Engineer: How does a nanobody cover exposed hydrophobic side chains while accommodating the charges around them? That is the problem at this site on a polymerase nucleotidyl transferase domain-containing protein from Nitrobacteraceae.

Target: MTDVADIPLQTLIGKLRELAPALRAAGVKRLHIFGSRARGDARPDSDLDVLVETTSREEAPRFDYFKVLHLIEDHVGVRVQISMRDLLKPRMAERIADDLIEVF

Starting nanobody: QVQLVESGGGMVQPGGSLRLSCAASGFTFSDYIMSWVRRAPGKGPEWVSYISDDSSIIDYADSVKGRFTISRDNAKNTLYLQMNSLKPEDTALYYCARLDDGYDGMRLDIWGQGTQVTVSS

The predicted pose of the binder on its target:
Amino acid sequence: MTDVADIPLQTLIGKLRELAPALRAAGVKRLHIFGSRARGDARPDSDLDVLVETTSREEAPRFDYFKVLHLIEDHVGVRVQISMRDLLKPRMAERIADDLIEVF
Amino acid sequence: QVQLVESGGGMVQPGGSLRLSCAASGFTFSDYIMSWVRRAPGKGPEWVSYISDDSSIIDYADSVKGRFTISRDNAKNTLYLQMNSLKPEDTALYYCARLDDGYDGMRLDIWGQGTQVTVSS
Repeated sequence: MTDVADIPLQTLIGKLRELAPALRAAGVKRLHIFGSRARGDARPDSDLDVLVETTSREEAPRFDYFKVLHLIEDHVGVRVQISMRDLLKPRMAERIADDLIEVF
Repeated sequence: QVQLVESGGGMVQPGGSLRLSCAASGFTFSDYIMSWVRRAPGKGPEWVSYISDDSSIIDYADSVKGRFTISRDNAKNTLYLQMNSLKPEDTALYYCARLDDGYDGMRLDIWGQGTQVTVSS
């Protein structure tokens, strides 16, 4: 398992892209990184902040929060904080807009 | 300080109904997205439902859709889960959970102790 302190951003992006089929199967339509790791000012113990756009109520497969969390954390080796786009408050959306890095 | 206390669980036959309540204290309940999570014996946690702070956004896991209804009363700092048409597969410890700790994201950071729901014939 890779030490949290040394994972480059491009490695995190690559690992997340490897997961895209599994994440889509768990109800993730789009995924971005934001926050300190996206800005380049992360501490060694910083969480990886991801913003997910989820399948809607009428779409299959339905979003499965814990499955997505475990898939990402197990694969990237850092703690992950999931934000859901549909629940993002407008002030927070404005704050992170310049930080967003599209993964898929 | 921050507390979530679930109640309303019990034993019920298949097809029965239960209403769970979650009393919240120690934080501004109306600022937080709330969720029900369940843990069946020998299994990991499963997200059951969530409800936004003003109840405008509500969603359910496929396994409970059409049978369970989440609601909240912000004046009473209380979250509810109405469970109808219960199945043996719904047997689990049900937790009330808080999302969004007031920081820059949403995370399940606070859980209650849970209330047991047992559905058996």

Analyst: Structures and outcomes here are inferred from computational predictions, not measured. Numbering is sequential along each chain and follows no antibody scheme. At the start, binder V37, P45, W47, L108 and W111 surround target F66, while binder I33, Y50, I57 and M106 meet target L87. Acidic binder residues pair with target R57, R62 and K89.

Engineer: Up, down or flat: predicted binding after D104W and M106Q?

Analyst: Up, and both CDR3 substitutions enter the baseline. Binder M106 lies against target S83, M84 and L87. Q106 stays against target S83 and adds backbone-mediated hydrogen bonds with S83 and M84, which may anchor the loop. Binder position 104 only grazes the target with either side chain. This pair alone cannot assign the credit.

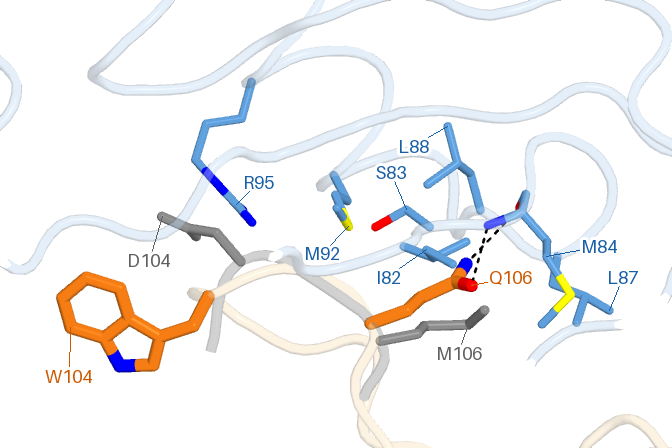
M106Q and D104W are shown near target S83, M84 and R95, with old side chains gray, new ones orange and target residues blue. The close-ups each come from a single predicted structure, whose polar contacts are dashed; the description keeps to bonds found in a majority of the models.

Engineer: D59W with Y103D would impair recognition of the target. True?

Analyst: True, predicted recognition is impaired, so the baseline stays. In CDR2, binder D59 forms a salt bridge with target R62, which W59 trades for contact with target F63. In CDR3, D103 gains a salt bridge to target R95 but loses the backbone hydrogen bond that Y103 makes there. The new contacts apparently fail to repay the losses.

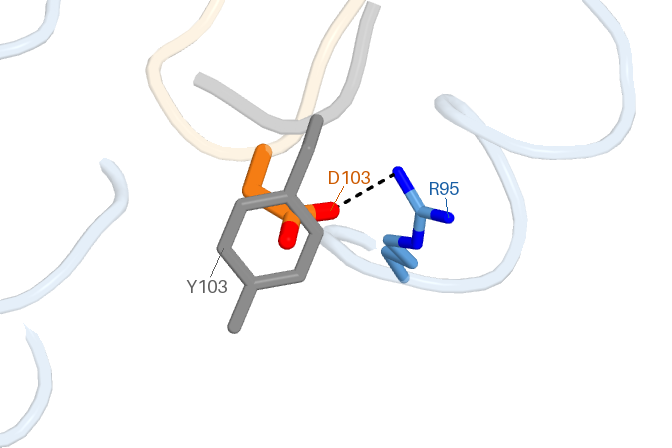
Y103D is shown beside target R95.

Engineer: Which direction does modelled binding move with S52Y and I57L?

Analyst: Nowhere; it stays about flat, and neither is kept. In CDR2, S52 has no steady partner, whereas Y52 touches target L87 and hydrogen-bonds to the backbone of target D86. Meanwhile, binder L57 gives up the contact that I57 has with target L87. Gain and loss may cancel.

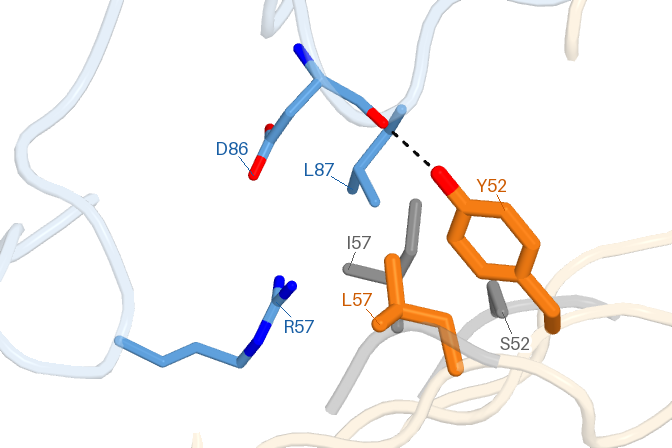
S52Y and I57L are shown with target R57, D86 and L87.

Engineer: Tag the variant with L99F and L108F: better, worse or tie.

Analyst: Better in the prediction, and both join the baseline. In CDR3, L99 only brushes target M84 and L87, while F99 rests against target Y65 and L87. Binder F108 keeps leucine's contact with target F66 and also reaches Y65. The larger rings plausibly fill the space between the two hydrophobic patches.

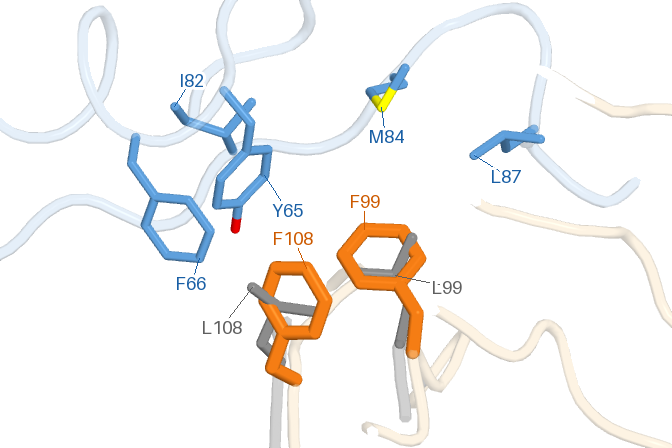
L99F and L108F are shown among target Y65, F66, M84 and L87.

Engineer: Rate Y50M with F108M: helps, hurts or neutral?

Analyst: Hurts predicted binding badly, so both are dropped. In CDR2, M50 still meets target M84 and L87, and binder M108 still meets target Y65 and F66, so their own contacts do not explain the fall. However, binder F99 and Q106 lose target L87. Flexible methionines may support the surrounding packing less well than rigid rings.

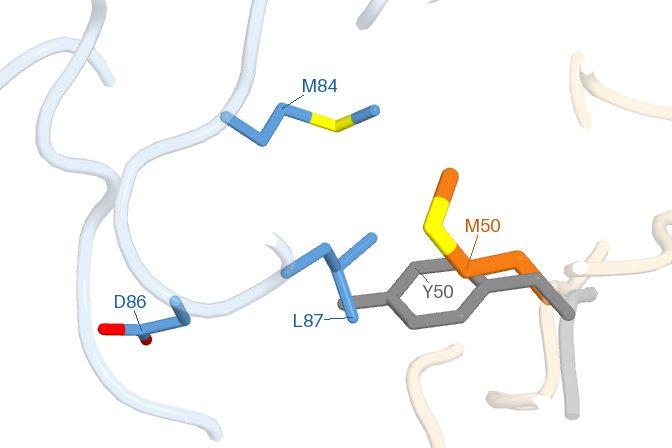
Y50M is shown with target M84, D86 and L87.

Engineer: Do D31E and D101K leave the target bound more firmly than the baseline does?

Analyst: No, less firmly in the model, and the baseline stands. Binder D101 touches target K89 and hydrogen-bonds to its backbone, while K101 finds no stable partner. In CDR1, E31 loses the faint contact of D31 with that same lysine. Repulsion between binder K101 and target K89 is a plausible cause, though it is not isolated.

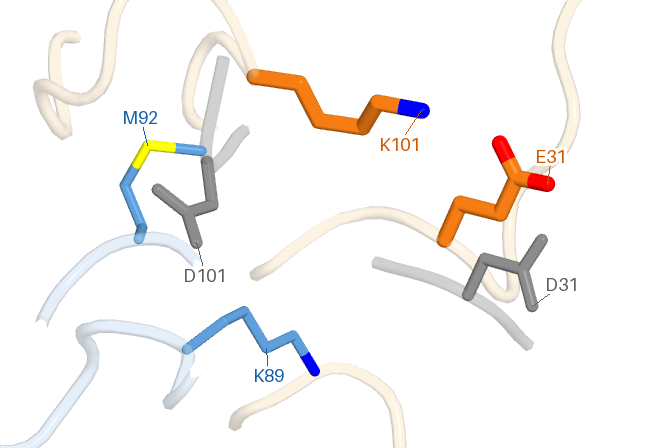
D31E and D101K are shown near target K89 and M92.

Engineer: Up, down or flat: computed binding after I33F and W104F?

Analyst: Far down, and neither is retained. In CDR1, F33 touches target L87 as I33 does, and binder position 104 remains marginal. Binder W47 loses target Y65 and M84, and binder Y50 also loses M84. A bulkier residue at 33 may disturb its neighbours, but either substitution could be responsible.

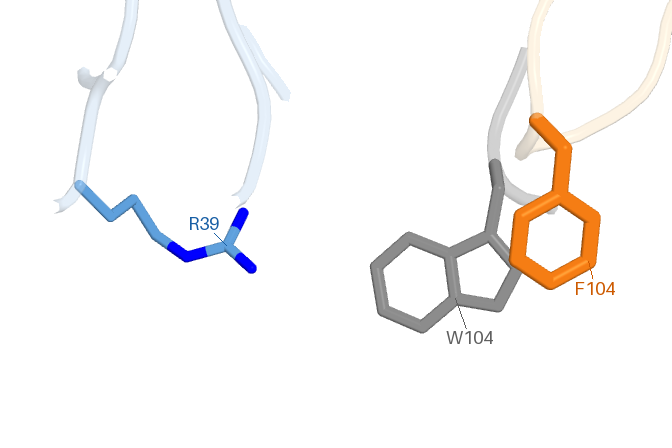
W104F is shown with target R39.

Engineer: D101S with Q106P would impair recognition. True?

Analyst: True, severely so in the prediction, and both are discarded. In the baseline, binder D101 hydrogen-bonds to the backbone of target K89, and binder Q106 bonds with target S83, M84 and L87. The variant cannot be placed reliably, so its contacts are unknown. Proline lacks a backbone NH and restricts loop shape, which might disrupt this network.

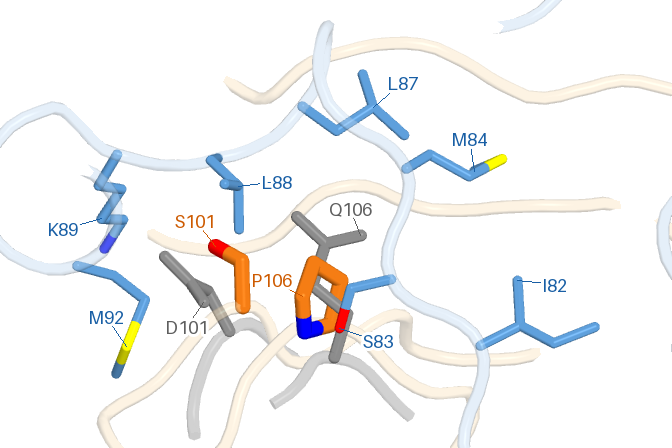
D101S and Q106P are shown with target S83, M84, L87 and K89.

Engineer: Which way does predicted binding move with I57K and F99L?

Analyst: Downward, leaving the baseline unchanged. Binder K57 exchanges isoleucine's packing against target L87 for a hydrogen bond to the backbone of target D86. Binder L99 merely skims target M84 and L87, where F99 engages Y65 and L87. Both substitutions thin the hydrophobic cover, a likely reason for the decline.

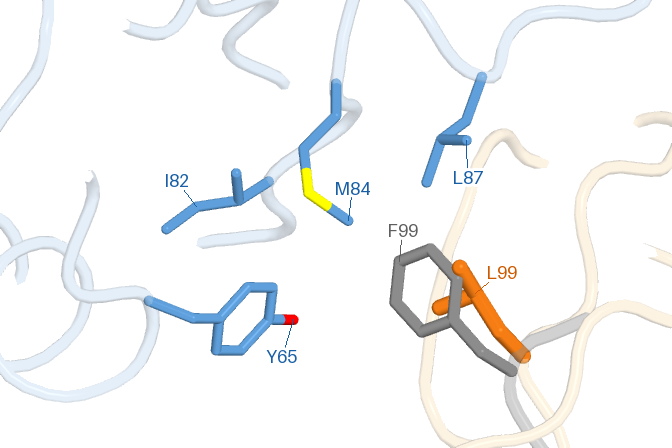
F99L is shown among target Y65, M84 and L87.

Engineer: Tag the W104D variant: better, worse or tie.

Analyst: Better, as modelled, so the original aspartate returns to the baseline. Binder W104 hardly reaches target D49 and R95, whereas D104 hydrogen-bonds through its backbone to target Q81. A small polar residue may let the loop settle more closely. This also suggests that M106Q drives the first variant's gain, although the background now differs.

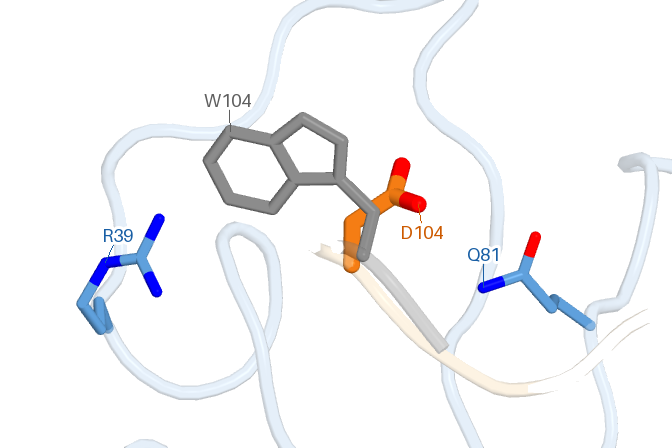
W104D is shown near target R39 and Q81.

Engineer: Rate S52T with D101N: helps, hurts or neutral?

Analyst: Helps predicted binding, and both are carried forward. Binder T52 lightly touches target L87, where serine has no steady contact. Binder D101 hydrogen-bonds to the backbone of target K89; N101 bonds to the backbone of target L87 and uses its own backbone to hold K89. Unlike a carboxylate, an amide can donate a hydrogen bond, which may suit this stretch, but neither substitution appears alone.

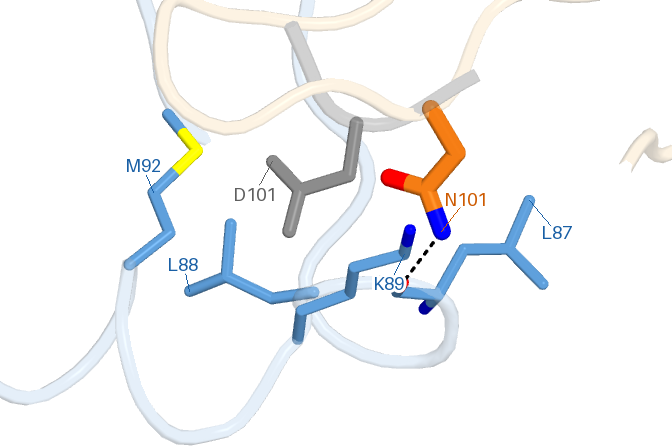
D101N is shown with target L87, L88, K89 and M92.

Engineer: With Y50P and R107G, is the target expected to be held more firmly than by the baseline?

Analyst: No, less firmly, so neither stays. Binder P50 still touches target L87, and in CDR3, G107 replaces arginine's hydrogen bond to target Q81 with one from its backbone. But the nanobody shifts, separating binder W47 from target F66 and binder D59 from target R62. Proline and glycine both alter backbone preferences, which could explain the movement.

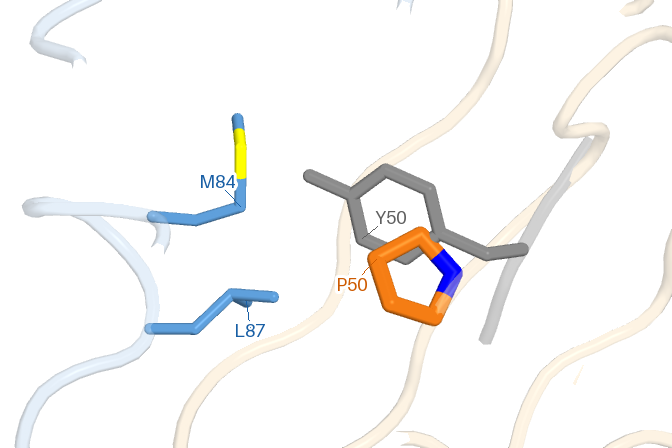
Y50P is shown beside target M84 and L87.

Engineer: Up, down or flat: modelled binding after Y50E and D59E?

Analyst: Sharply down, and the baseline holds. Binder Y50 normally covers target L87, and binder D59 pairs with target R62. No dependable arrangement emerges for the variant, so there are no new contacts to read. Placing a charge against a hydrophobic leucine could be costly.

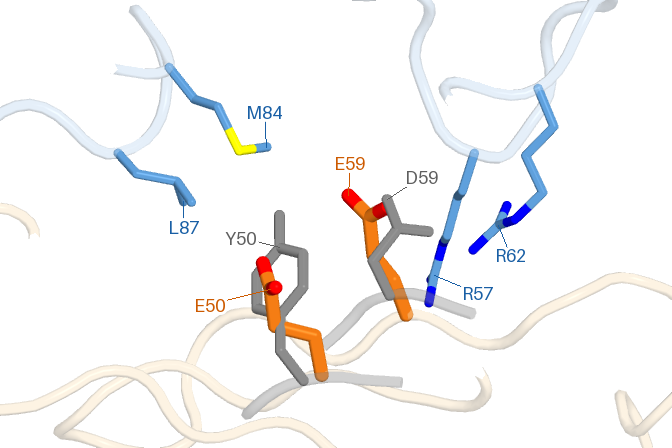
Y50E and D59E are shown with target R57, R62, M84 and L87.

Engineer: D59E with Q106D would impair recognition. True?

Analyst: Not true; predicted recognition stays about steady, and the baseline is unchanged. Binder E59 preserves the salt bridge to target R62, which points to Y50E as the likelier problem in the previous variant. Binder D106 trades glutamine's contacts with target S83 and M84 for a salt bridge to target R79 and a hydrogen bond to Q81, perhaps an even exchange.

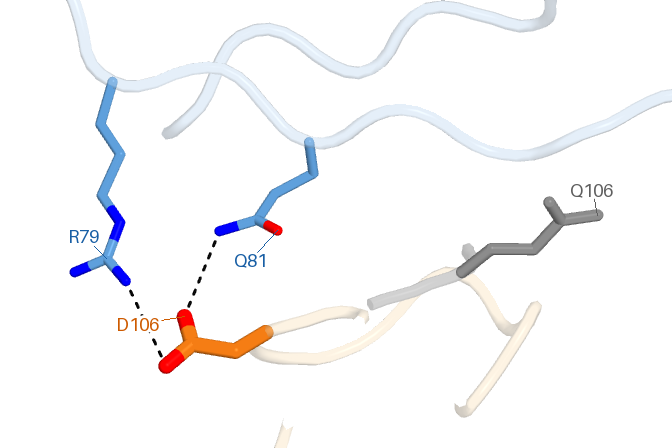
Q106D is shown near target R79 and Q81, with the old binder laid onto the new pose.

Engineer: Which direction does computed binding take with F99L and Y103D?

Analyst: Downward, so both are set aside. Binder L99 again loses the ring's packing against target Y65 and L87. Binder D103 keeps the backbone hydrogen bond to target R95, but replaces tyrosine's packing against target K89 and R91 with a salt bridge to R91. Added charge pairing seems insufficient to offset the lost packing.

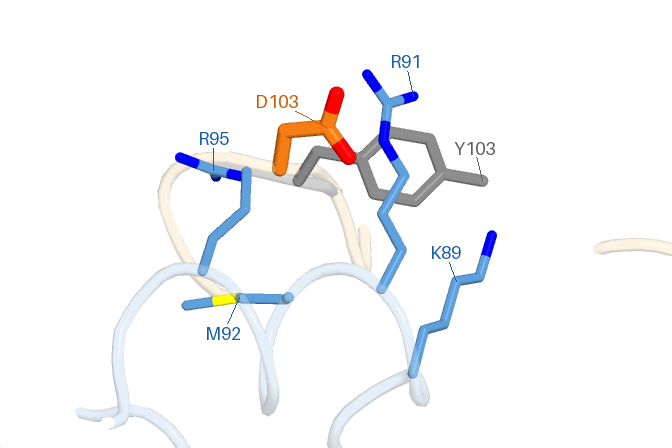
Y103D is shown among target K89, R91 and R95.

Engineer: Tag the F108L variant: better, worse or tie.

Analyst: Worse in the prediction, so binder F108 stays. Leucine retains target F66 but loses Y65, and binder F99 loses that tyrosine too. This single substitution isolates the value of F108 and suggests that the two binder rings support each other.

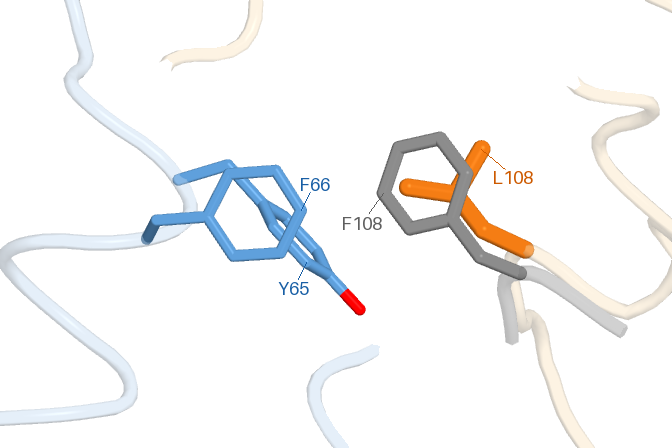
F108L is shown beside target Y65 and F66.

Engineer: Rate F108W: helps, hurts or neutral?

Analyst: Hurts predicted binding greatly, and it is not kept. Binder W108 touches target Y65 and adds a hydrogen bond to it, but loses phenylalanine's contact with target F66. Binder F99 also parts from target Y65, and binder D104 from target Q81. The indole is probably too large for this space.

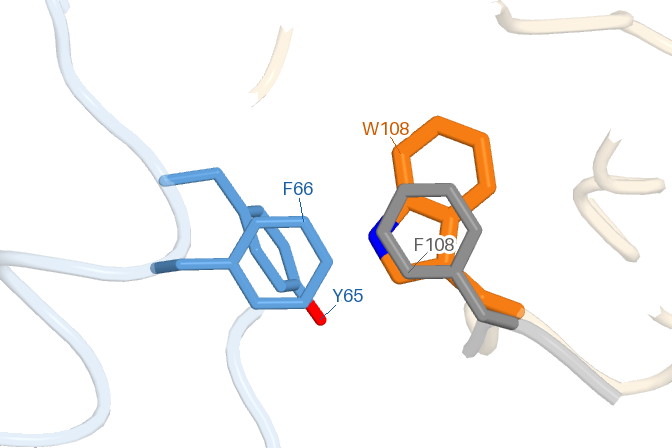
F108W is shown beside target Y65 and F66.

Engineer: Which design is best overall?

Analyst: The one carrying S52T, L99F, D101N, M106Q and L108F. Its predicted binding is far better than the starting nanobody's, and its interface is modelled with confidence.

Final nanobody: QVQLVESGGGMVQPGGSLRLSCAASGFTFSDYIMSWVRRAPGKGPEWVSYITDDSSIIDYADSVKGRFTISRDNAKNTLYLQMNSLKPEDTALYYCARFDNGYDGQRFDIWGQGTQVTVSS

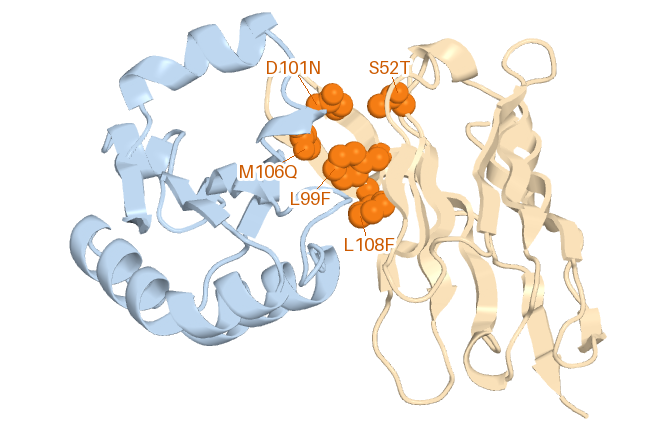
The whole final complex is shown with the target pale blue, the binder pale orange and side chains that differ from the start as orange spheres.

Engineer: What does this target want from a binder?

Analyst: The predictions favor closely fitted hydrophobic cover for target Y65, F66 and L87. The binder's framework residues V37, P45, W47 and W111 enclose target F66, binder I33 and Y50 cover target L87, and binder F99 and F108 link the patches. The evidence is clearest at 108, where phenylalanine beats both leucine and tryptophan.

Around that core, they favor hydrogen bonds from binder N101 and Q106 to the target's backbone, aspartate over tryptophan at binder 104, and an acidic residue at binder 59 facing target R62.

They disfavor binder variants that remove the rings at 50, 99 or 103, enlarge 33, or place lysine at 101 or proline at 106, although those warnings all come from paired substitutions.